# Side-chain replacements in a minibinder against an actinomycete ATP-binding protein

The target was an ATP-binding protein from Actinomycetes, or possibly one domain of it.

Target sequence: MGPHGDSDSRAHPPPDGYLTRAGYALDGGPGCISDARHHATAFLDDARAAHHLTVSERARDLTELVVSELVTNALKYAPGPVLMELCVSTESVDVVVWDSDPTVPAALAFDPGRIGRHGMEIVRAVTTGLFVEQEPIGKRITARIALTGAPSLA

Starting binder sequence: QYPFKLFPNPSEMFEDFSEAVREIRRSGNPKLLKEFIDAANKALDEGDPEGFKEAPEEFRKKQ

Computed backbone of the complex, before any changes:
Amino acid sequence: MGPHGDSDSRAHPPPDGYLTRAGYALDGGPGCISDARHHATAFLDDARAAHHLTVSERARDLTELVVSELVTNALKYAPGPVLMELCVSTESVDVVVWDSDPTVPAALAFDPGRIGRHGMEIVRAVTTGLFVEQEPIGKRITARIALTGAPSLA
Amino acid sequence: QYPFKLFPNPSEMFEDFSEAVREIRRSGNPKLLKEFIDAANKALDEGDPEGFKEAPEEFRKKQ
């Protein structure tokens, strides 16, 4: 048994406190949101096993919800390419969604025929950080979800 | 605060990815689009940003 795992550590140093990260390319077509959710579930399962993280059932459910809402927002006006990045630390997972639609989330407040405002309000309510940055070719939304949380049904 | 950009050159990578998706869709070949997305995801999963960056050119050559 040779400990040659250092190649992964050297190829992907953790300069910013992340234990691991993964990126996912999405074409924006039918099933894209479901695929994104399954990617997020698999990512958390792999990170939990590889790094012995505590990931509550609530954190897993919230991550799936946030992924669904952010990818829905990215596809709201037209199907388009999406990149999703998941980054986990000991305390949180960050969901980053890039899309090619420069329409900012603020325009969602003037879409009375849609439930778009509910999606971003839900994301804001369940995350510990939410950032939206415009890019020349689209926008990037980052949401941070705490990994530690007992199921709260009491 | 830690940085939000975890890919090397994330704007360039997304720009190239977006352009390739548009080109493949314009060709009317949904099977090729799925193959491109699968290749992009494989490069990302293996931690190969250079393979991700190069995938658009390789798939254009398959047309």

All structures and binding outcomes described here were computed, not measured.

## Helical contacts around target Ala25, Asp27 and Pro81

In the mutant carrying V21T, I37M and G47Q, the predicted interaction with the target was strengthened. On binder helix 2, Ile37 had rested against target Asp27, and the longer, more flexible Met37 reached target Ala25 as well. Thr21, on helix 1, lay against target Pro81 as valine had, while loop position 47 made no lasting contact with either side chain. Binder Leu33 lost its packing against target Asp27. The methionine's reach may explain the gain, but no replacement was tested alone. This mutant became the incumbent.

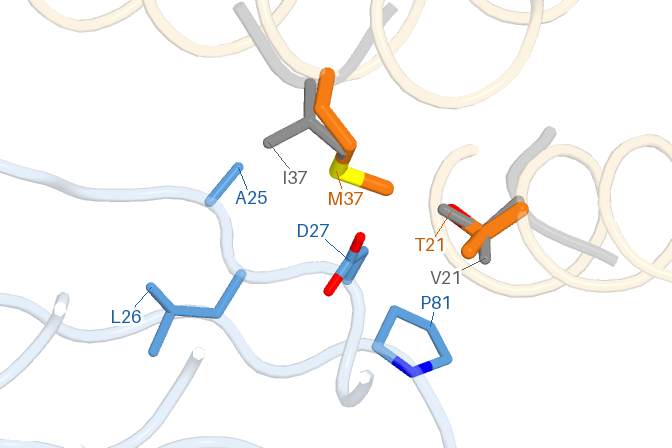
I37M and V21T near target Ala25, Leu26, Asp27 and Pro81, with old side chains in gray, new ones in orange and target residues in blue. Dashes in these pictures mark polar contacts in a single prediction; some don't hold up in repeat predictions, and the text doesn't count them.

Owing to K5Y, E15V and R25F together, the modelled complex weakened sharply, and no reliable binding geometry emerged. In the incumbent, Lys5 of the N-terminal loop had lain against the like-charged target Arg21. On helix 1, Glu15 had contacted target Ile137, and Arg25 had hydrogen-bonded to the backbone of target Asp27. A phenylalanine side chain cannot form that bond, which offered one possible cause.

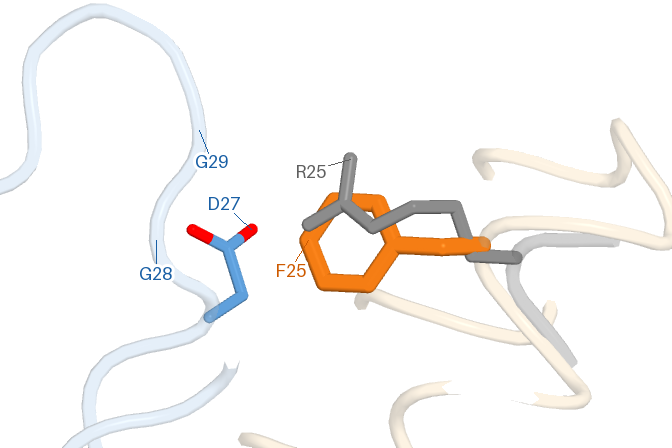
R25F overlaid on the earlier design's pose, near target Asp27, Gly28 and Gly29.

Predicted binding by the R22D, A40V and N41G mutant trailed far behind that of the incumbent, and its placement was uncertain. Binder Arg22 had hydrogen-bonded to target Ser100, and Ala40 had only grazed target Ala25. Binder Asn41 had both packed against Ala25 and hydrogen-bonded to its backbone. Glycine removes that side chain and tends to destabilize helices, although the charge reversal at position 22 could also have contributed.

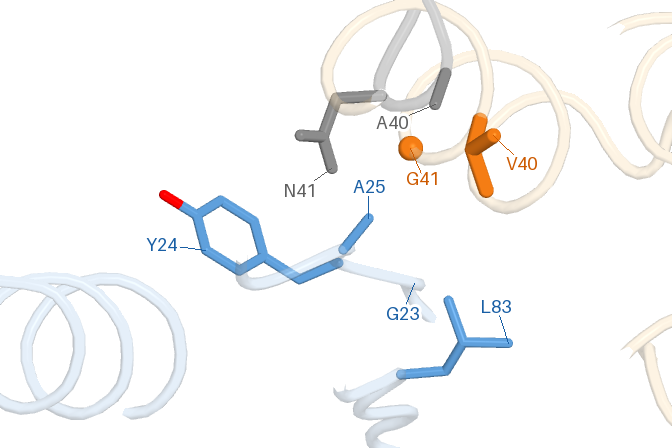
N41G and A40V near target Gly23, Tyr24, Ala25 and Leu83.

## The surface around target Trp98 and Glu85

In the F14K mutant, the predicted interaction was greatly weakened, with no dependable docking arrangement. Phe14, on binder helix 1, had lain against target Leu83, Trp98, Asp99, Ser100 and Ile137. Because this replacement stood alone, it showed the importance of the position directly. A flexible, charged lysine probably could not substitute for a broad ring on this largely nonpolar patch.

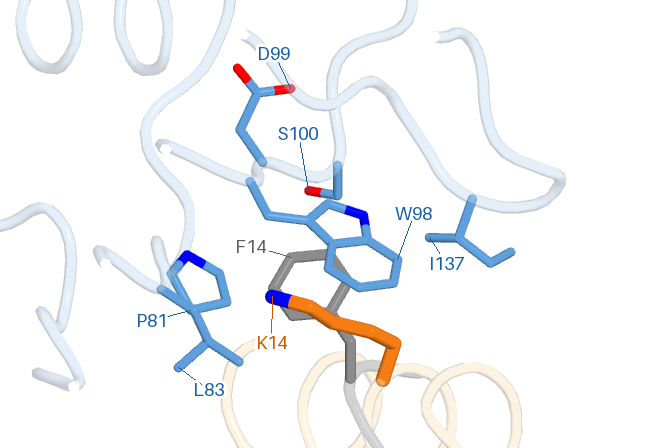
F14K overlaid on the earlier design's pose, near target Leu83, Trp98 and Ile137.

With Y2E, F4V and L33F, the modelled complex weakened severely and the binder shifted. Phe4, in the binder's N-terminal loop, had packed along target strand residues Leu83, Met84 and Glu85 and formed a backbone hydrogen bond to Glu85. Val4 merely brushed target Arg21, and Glu2 lost the tyrosine's faint contact with target Arg140. New packing of Phe33 against target Asp27 and of binder Phe7 against Glu85 did not compensate. Detachment of position 4 from the strand seemed the likeliest cause.

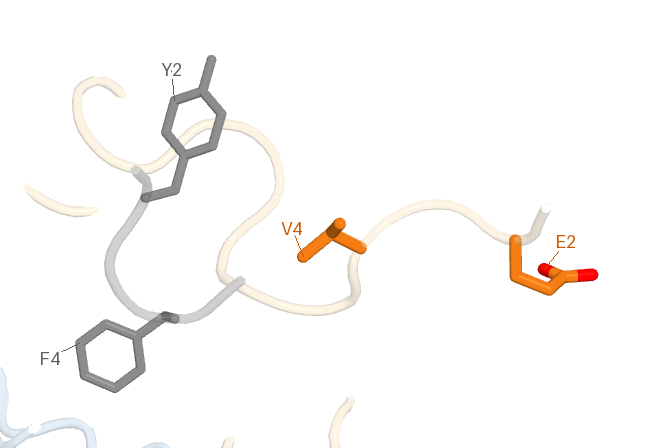
F4V and Y2E with the old binder overlaid on the new pose, where no target residue is close enough to be drawn.

Computed binding by the F4Y, F14V and M37L mutant fell far short of the incumbent's, and no position on the target could be assigned with confidence. The replacements affected Phe4 on the target's Glu85 strand, Phe14 beside target Trp98, and Met37 against target Ala25 and Asp27. Valine is nonpolar but probably too small to cover the Phe14 patch, though its effect could not be separated from the others.

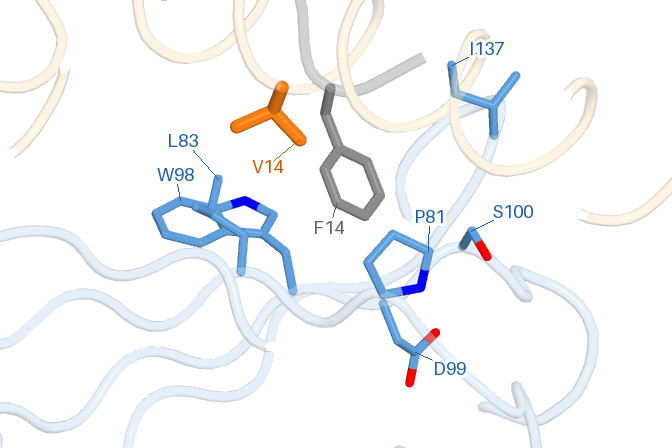
F14V near target Leu83, Trp98, Asp99, Ser100 and Ile137.

In the F14E mutant, the predicted interaction was much weaker, again without a credible bound arrangement. Glutamate put a negative charge where the binder's ring had covered target Leu83, Trp98 and Ile137, close to the acidic Asp99. Since lysine had also fared badly, the site appeared to need nonpolar bulk and to tolerate neither charge.

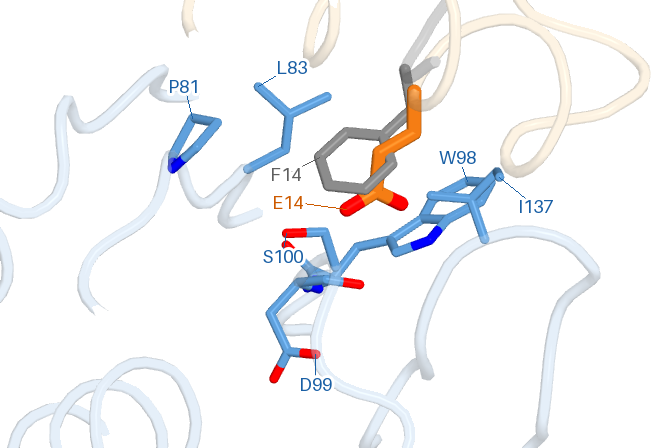
F14E overlaid on the earlier design's pose, near target Leu83, Trp98, Asp99 and Ile137.

Owing to P3K, F4H and L44H in combination, the modelled complex weakened drastically and its geometry became unreliable. Binder Pro3 had contacted target Arg140, where lysine could introduce repulsion. Phe4 had lined the target's Glu85 strand, and Leu44, on helix 2, had covered target Gly23, Tyr24 and Ala25. The more polar histidine was plausibly a poor fit at either site, but the individual costs were unresolved.

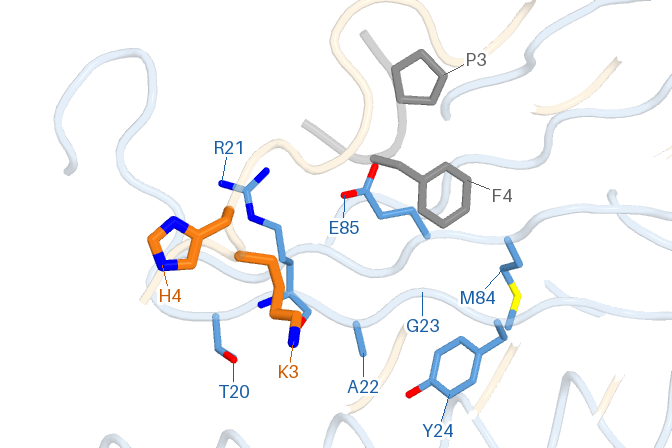
F4H and P3K overlaid on the earlier design's pose, near target Arg21, Met84 and Glu85.

## The N-terminal loop and its neighbors at target Arg21

Predicted binding by the K5S mutant surpassed that of the incumbent. Binder Lys5 had held a positive charge against target Arg21, whereas the small, neutral Ser5 formed a hydrogen bond with it. The binder shifted, so that its Gln1 and the backbone of its Tyr2 also bonded to Arg21, and its Pro3 packed against target Val96. Binder Phe17 and Phe52 gave up contact with target Leu83. Relief of charge repulsion probably let the loop settle around the arginine. This mutant became the incumbent.

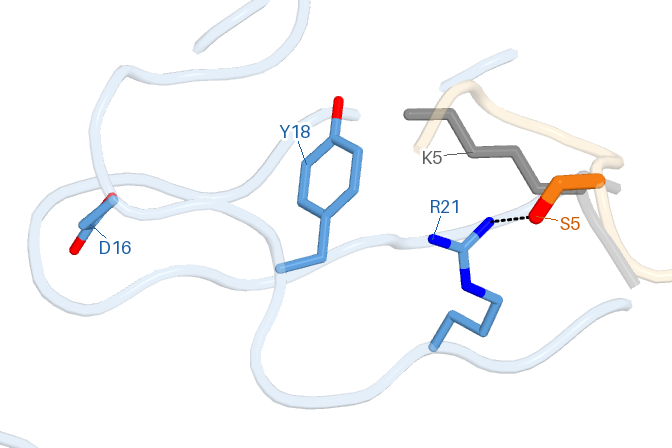
K5S near target Asp16, Tyr18 and Arg21.

In the L6V, S11V and A40L mutant, the predicted interaction was preserved at about the same level. Binder position 6 remained free of lasting contact. Ser11, on helix 1, had skimmed target Trp98, Glu135 and Pro136, while Val11 packed against Pro136. Leu40 newly reached target Ala25, but neighboring binder Asn41 lost contact with target Tyr24. The added nonpolar packing brought no evident net benefit, and the incumbent was retained.

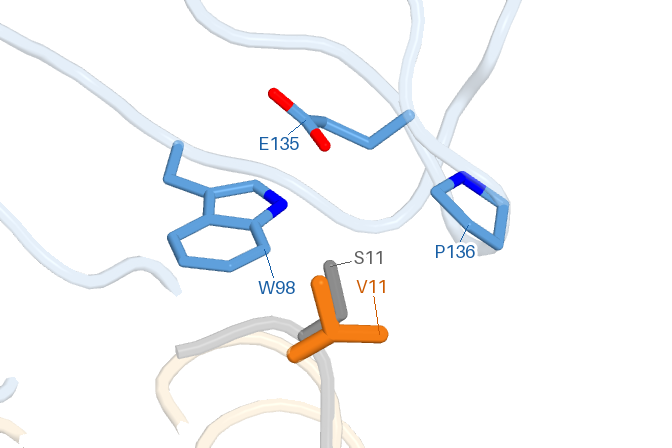
S11V near target Trp98, Glu135 and Pro136.

With F4D, R25K and K34D, the modelled complex weakened greatly. In the incumbent, Phe4 contacted target Val96, Trp98 and Arg140 as well as Leu83 through Glu85. Asp4 kept none of these contacts, and binder Leu6 took over the backbone bond to Glu85. Binder Gln1 and Tyr2 lost their bonds to target Arg21. Lys25 preserved the arginine's bond to the target Asp27 backbone and added one to Pro79, while position 34 stayed off the target. The contacts therefore pointed mainly to the displaced loop.

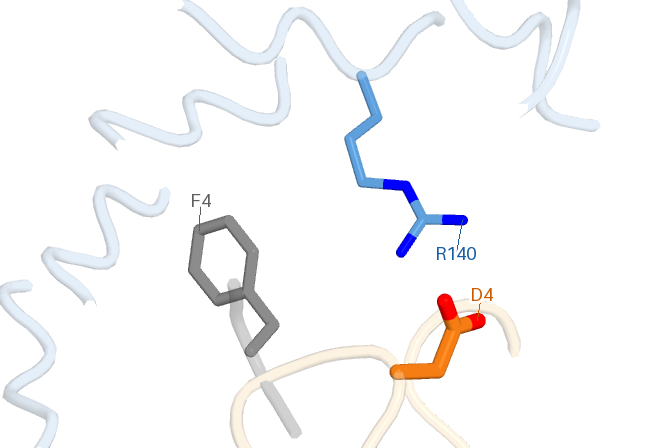
F4D with the old binder overlaid on the new pose, near target Arg140.

Computed binding by the mutant with F4D alone trailed that of the incumbent. Asp4 left the phenylalanine's site and only grazed target Arg21. The binder shifted, bringing its Leu6 against target Arg21 and Ala22 and its Phe7 against target Leu83, while its Gln1 and Tyr2 bonds to Arg21 were lost. A short, charged side chain apparently could not anchor the loop. The decline was less severe than in the preceding mutant, suggesting that R25K, K34D or both had added a cost there.

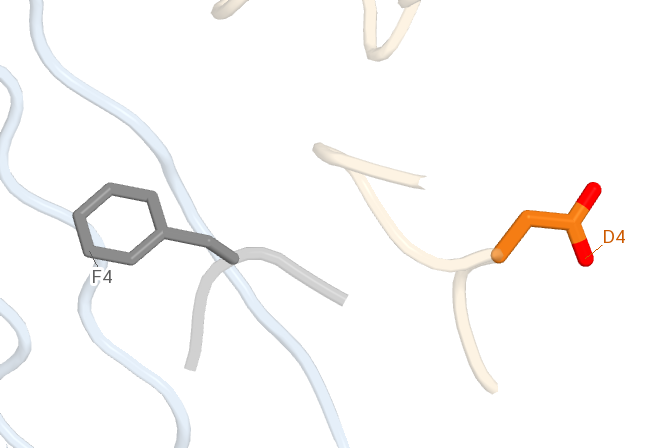
F4D with the old binder overlaid on the new pose, where no target residue is close enough to be drawn.

In the L6V, M13D and K53R mutant, the predicted interaction was severely weakened. Met13, on helix 1, had packed against target Leu83, and Asp13 made no lasting contact. The binder moved, placing the previously unengaged position 6 against target Arg21, Ala22 and Glu85 and breaking the Gln1 and Tyr2 bonds to Arg21. Position 53, on helix 3, remained off the interface. Because L6V had been tolerated in an earlier combination, a charge beside the nonpolar Leu83 was the leading suspect.

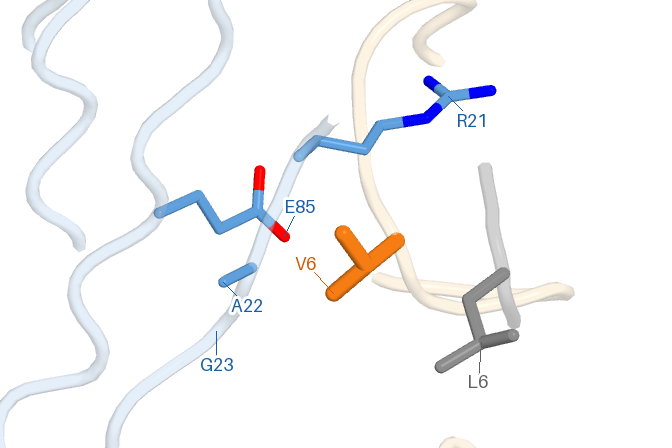
L6V near target Arg21, Ala22, Gly23 and Glu85.

## Contacts near target Gly23 and Ile137

Owing to L44F, the modelled complex weakened. Binder Phe44 kept the leucine's contacts with target Gly23, Tyr24 and Ala25 and additionally reached Leu83. However, the binder shifted, its Tyr2 left target Pro13, and its Gln1 and Tyr2 bonds to target Arg21 disappeared. The larger, rigid ring may have altered how helix 2 sat on the strand, gaining local contact at the expense of fit elsewhere.

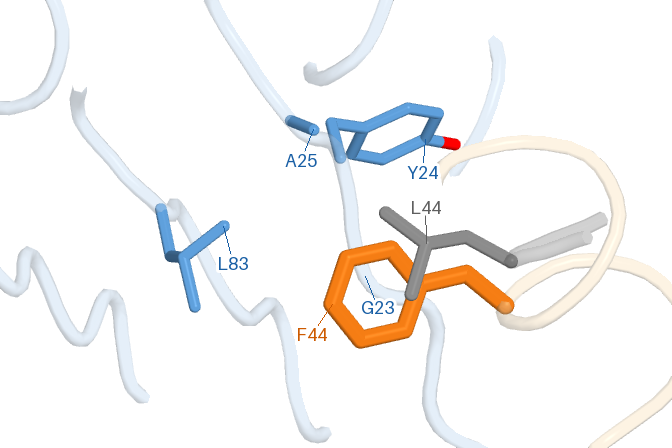
L44F near target Gly23, Tyr24, Ala25 and Leu83.

Predicted binding by the F4Y, E15Q and R22F mutant fell below that of the incumbent. Binder Tyr4 left the phenylalanine's site for target loop residues Ala11, Pro13 and Tyr18, and binder Leu6 formed the backbone bond to target Glu85 instead. The Gln1 and Tyr2 bonds to target Arg21 were lost. Gln15 kept contact with target Ile137, whereas Phe22 lost the arginine's light contact with target Gly80, Pro81 and Ser100. The tyrosine hydroxyl may have suited the original site poorly, but this was not isolated.

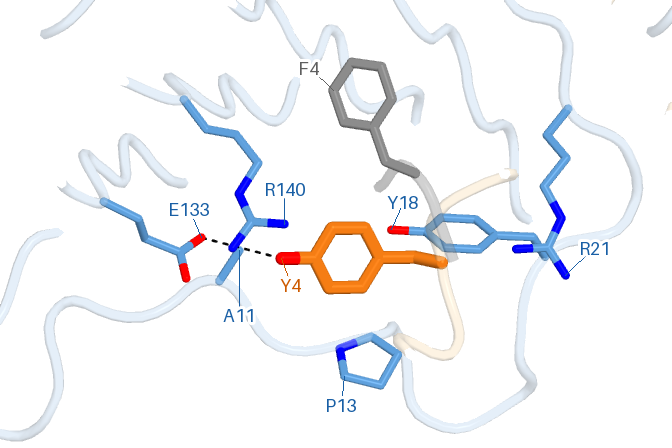
F4Y with the old binder overlaid on the new pose, near target Ala11, Pro13, Tyr18 and Arg21.

In the F4Y, R25L and Q47M mutant, the predicted interaction was far weaker, and no trustworthy placement was found. Besides altering the binder's Phe4 anchor, these replacements removed the side chain at position 25 that bonded to the target Asp27 backbone. Gln47 had only brushed target Arg21. Disturbing both the loop and the far end of helix 1 could account for the size of the loss.

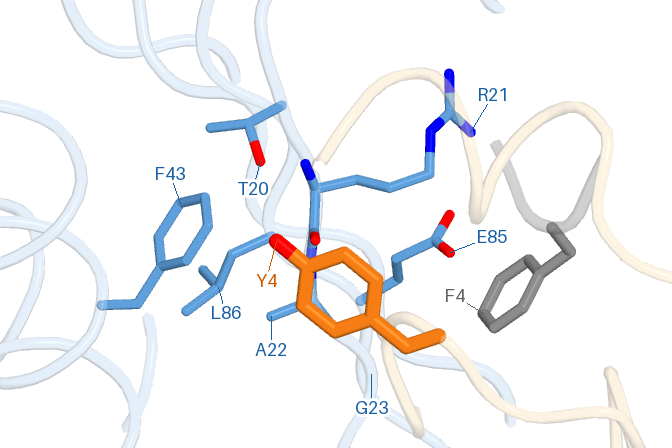
F4Y overlaid on the earlier design's pose, near target Arg21, Ala22, Gly23 and Glu85.

Owing to E15R, the modelled complex weakened. Binder Arg15 packed against target Ile137 just as glutamate had, and binder Ser11 gained a hydrogen bond to target Glu135. Farther away, binder Gln1 and Tyr2 lost their bonds to target Arg21, and Phe4 lost contact with target Met84. The local contacts did not explain why this charge reversal disturbed the loop.

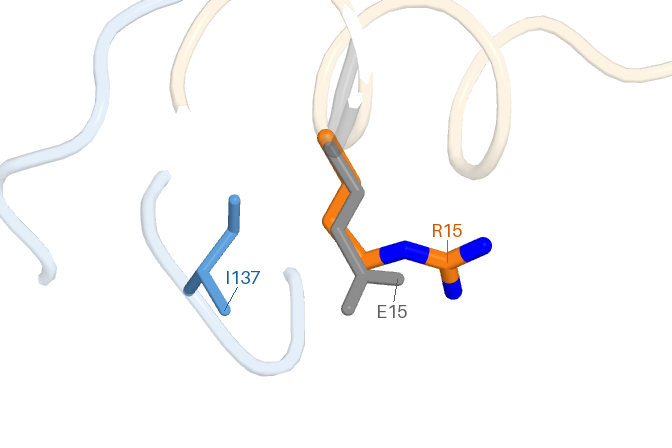
E15R beside target Ile137.

Computed binding by the D45E mutant trailed that of the incumbent. Neither acidic side chain at this helix 2 position made lasting contact with the target. Binder Ser11 again bonded to target Glu135, while the Gln1 and Tyr2 bonds to target Arg21 were lost. The contacts offered no direct link to so conservative a replacement, although their repeated loss suggested that these terminal bonds were fragile.

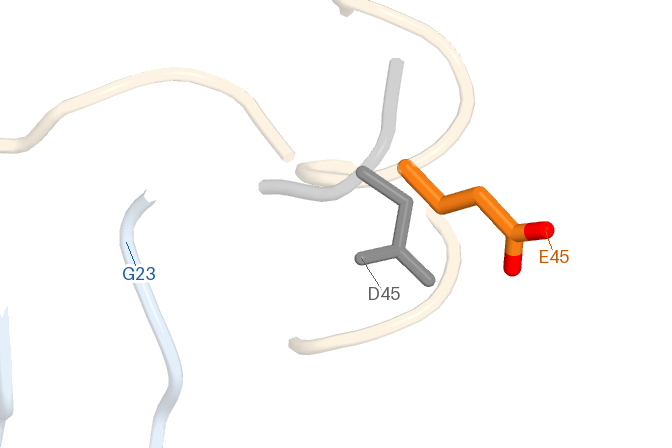
D45E near target Gly23.

## The resulting interface

The best design was the K5S mutant, which also carried V21T, I37M and G47Q. Its predicted binding was far better than that of the starting binder, and its interface was modelled with confidence.

Final binder sequence: QYPFSLFPNPSEMFEDFSEATREIRRSGNPKLLKEFMDAANKALDEQDPEGFKEAPEEFRKKQ

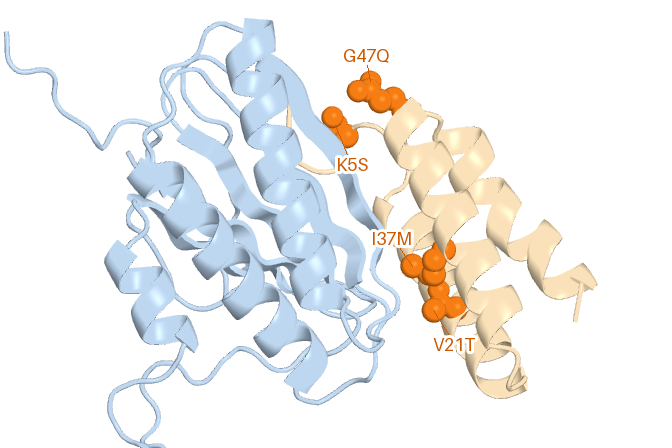
The whole final complex, with the target in pale blue, the binder in pale orange and side chains that differ from the start as orange spheres.

The predictions favored phenylalanine at binder positions 4 and 14, anchoring the binder on the target's strands. Phe14 covered target Leu83, Trp98 and Ile137, and either charge in its place was very costly. Phe4 packed from target Leu83 through Glu85 and against Val96, Trp98 and Arg140, with its backbone bonded to Glu85. Every mutant that altered it fared worse, including those with tyrosine, although only aspartate was tested alone. Beside target Arg21, the predictions favored a small, neutral hydrogen-bonding residue at position 5, which appeared to let Gln1 and Tyr2 engage the same arginine.

Along target Gly23 through Asp27, the favored design used Met37 and Leu44 for nonpolar packing, and Asn41 and Arg25 for hydrogen bonds to the target backbone. Its Met13 covered target Leu83, and its Phe17, Ser18 and Thr21 met target Pro81. Support for most of these came from contacts or combined replacements and was less direct. The predictions argued against positive charge at positions 5 and 15, charged residues on the nonpolar patches, and enlarging Leu44 to phenylalanine. They favored added packing only where the anchors and the N-terminal loop stayed in place.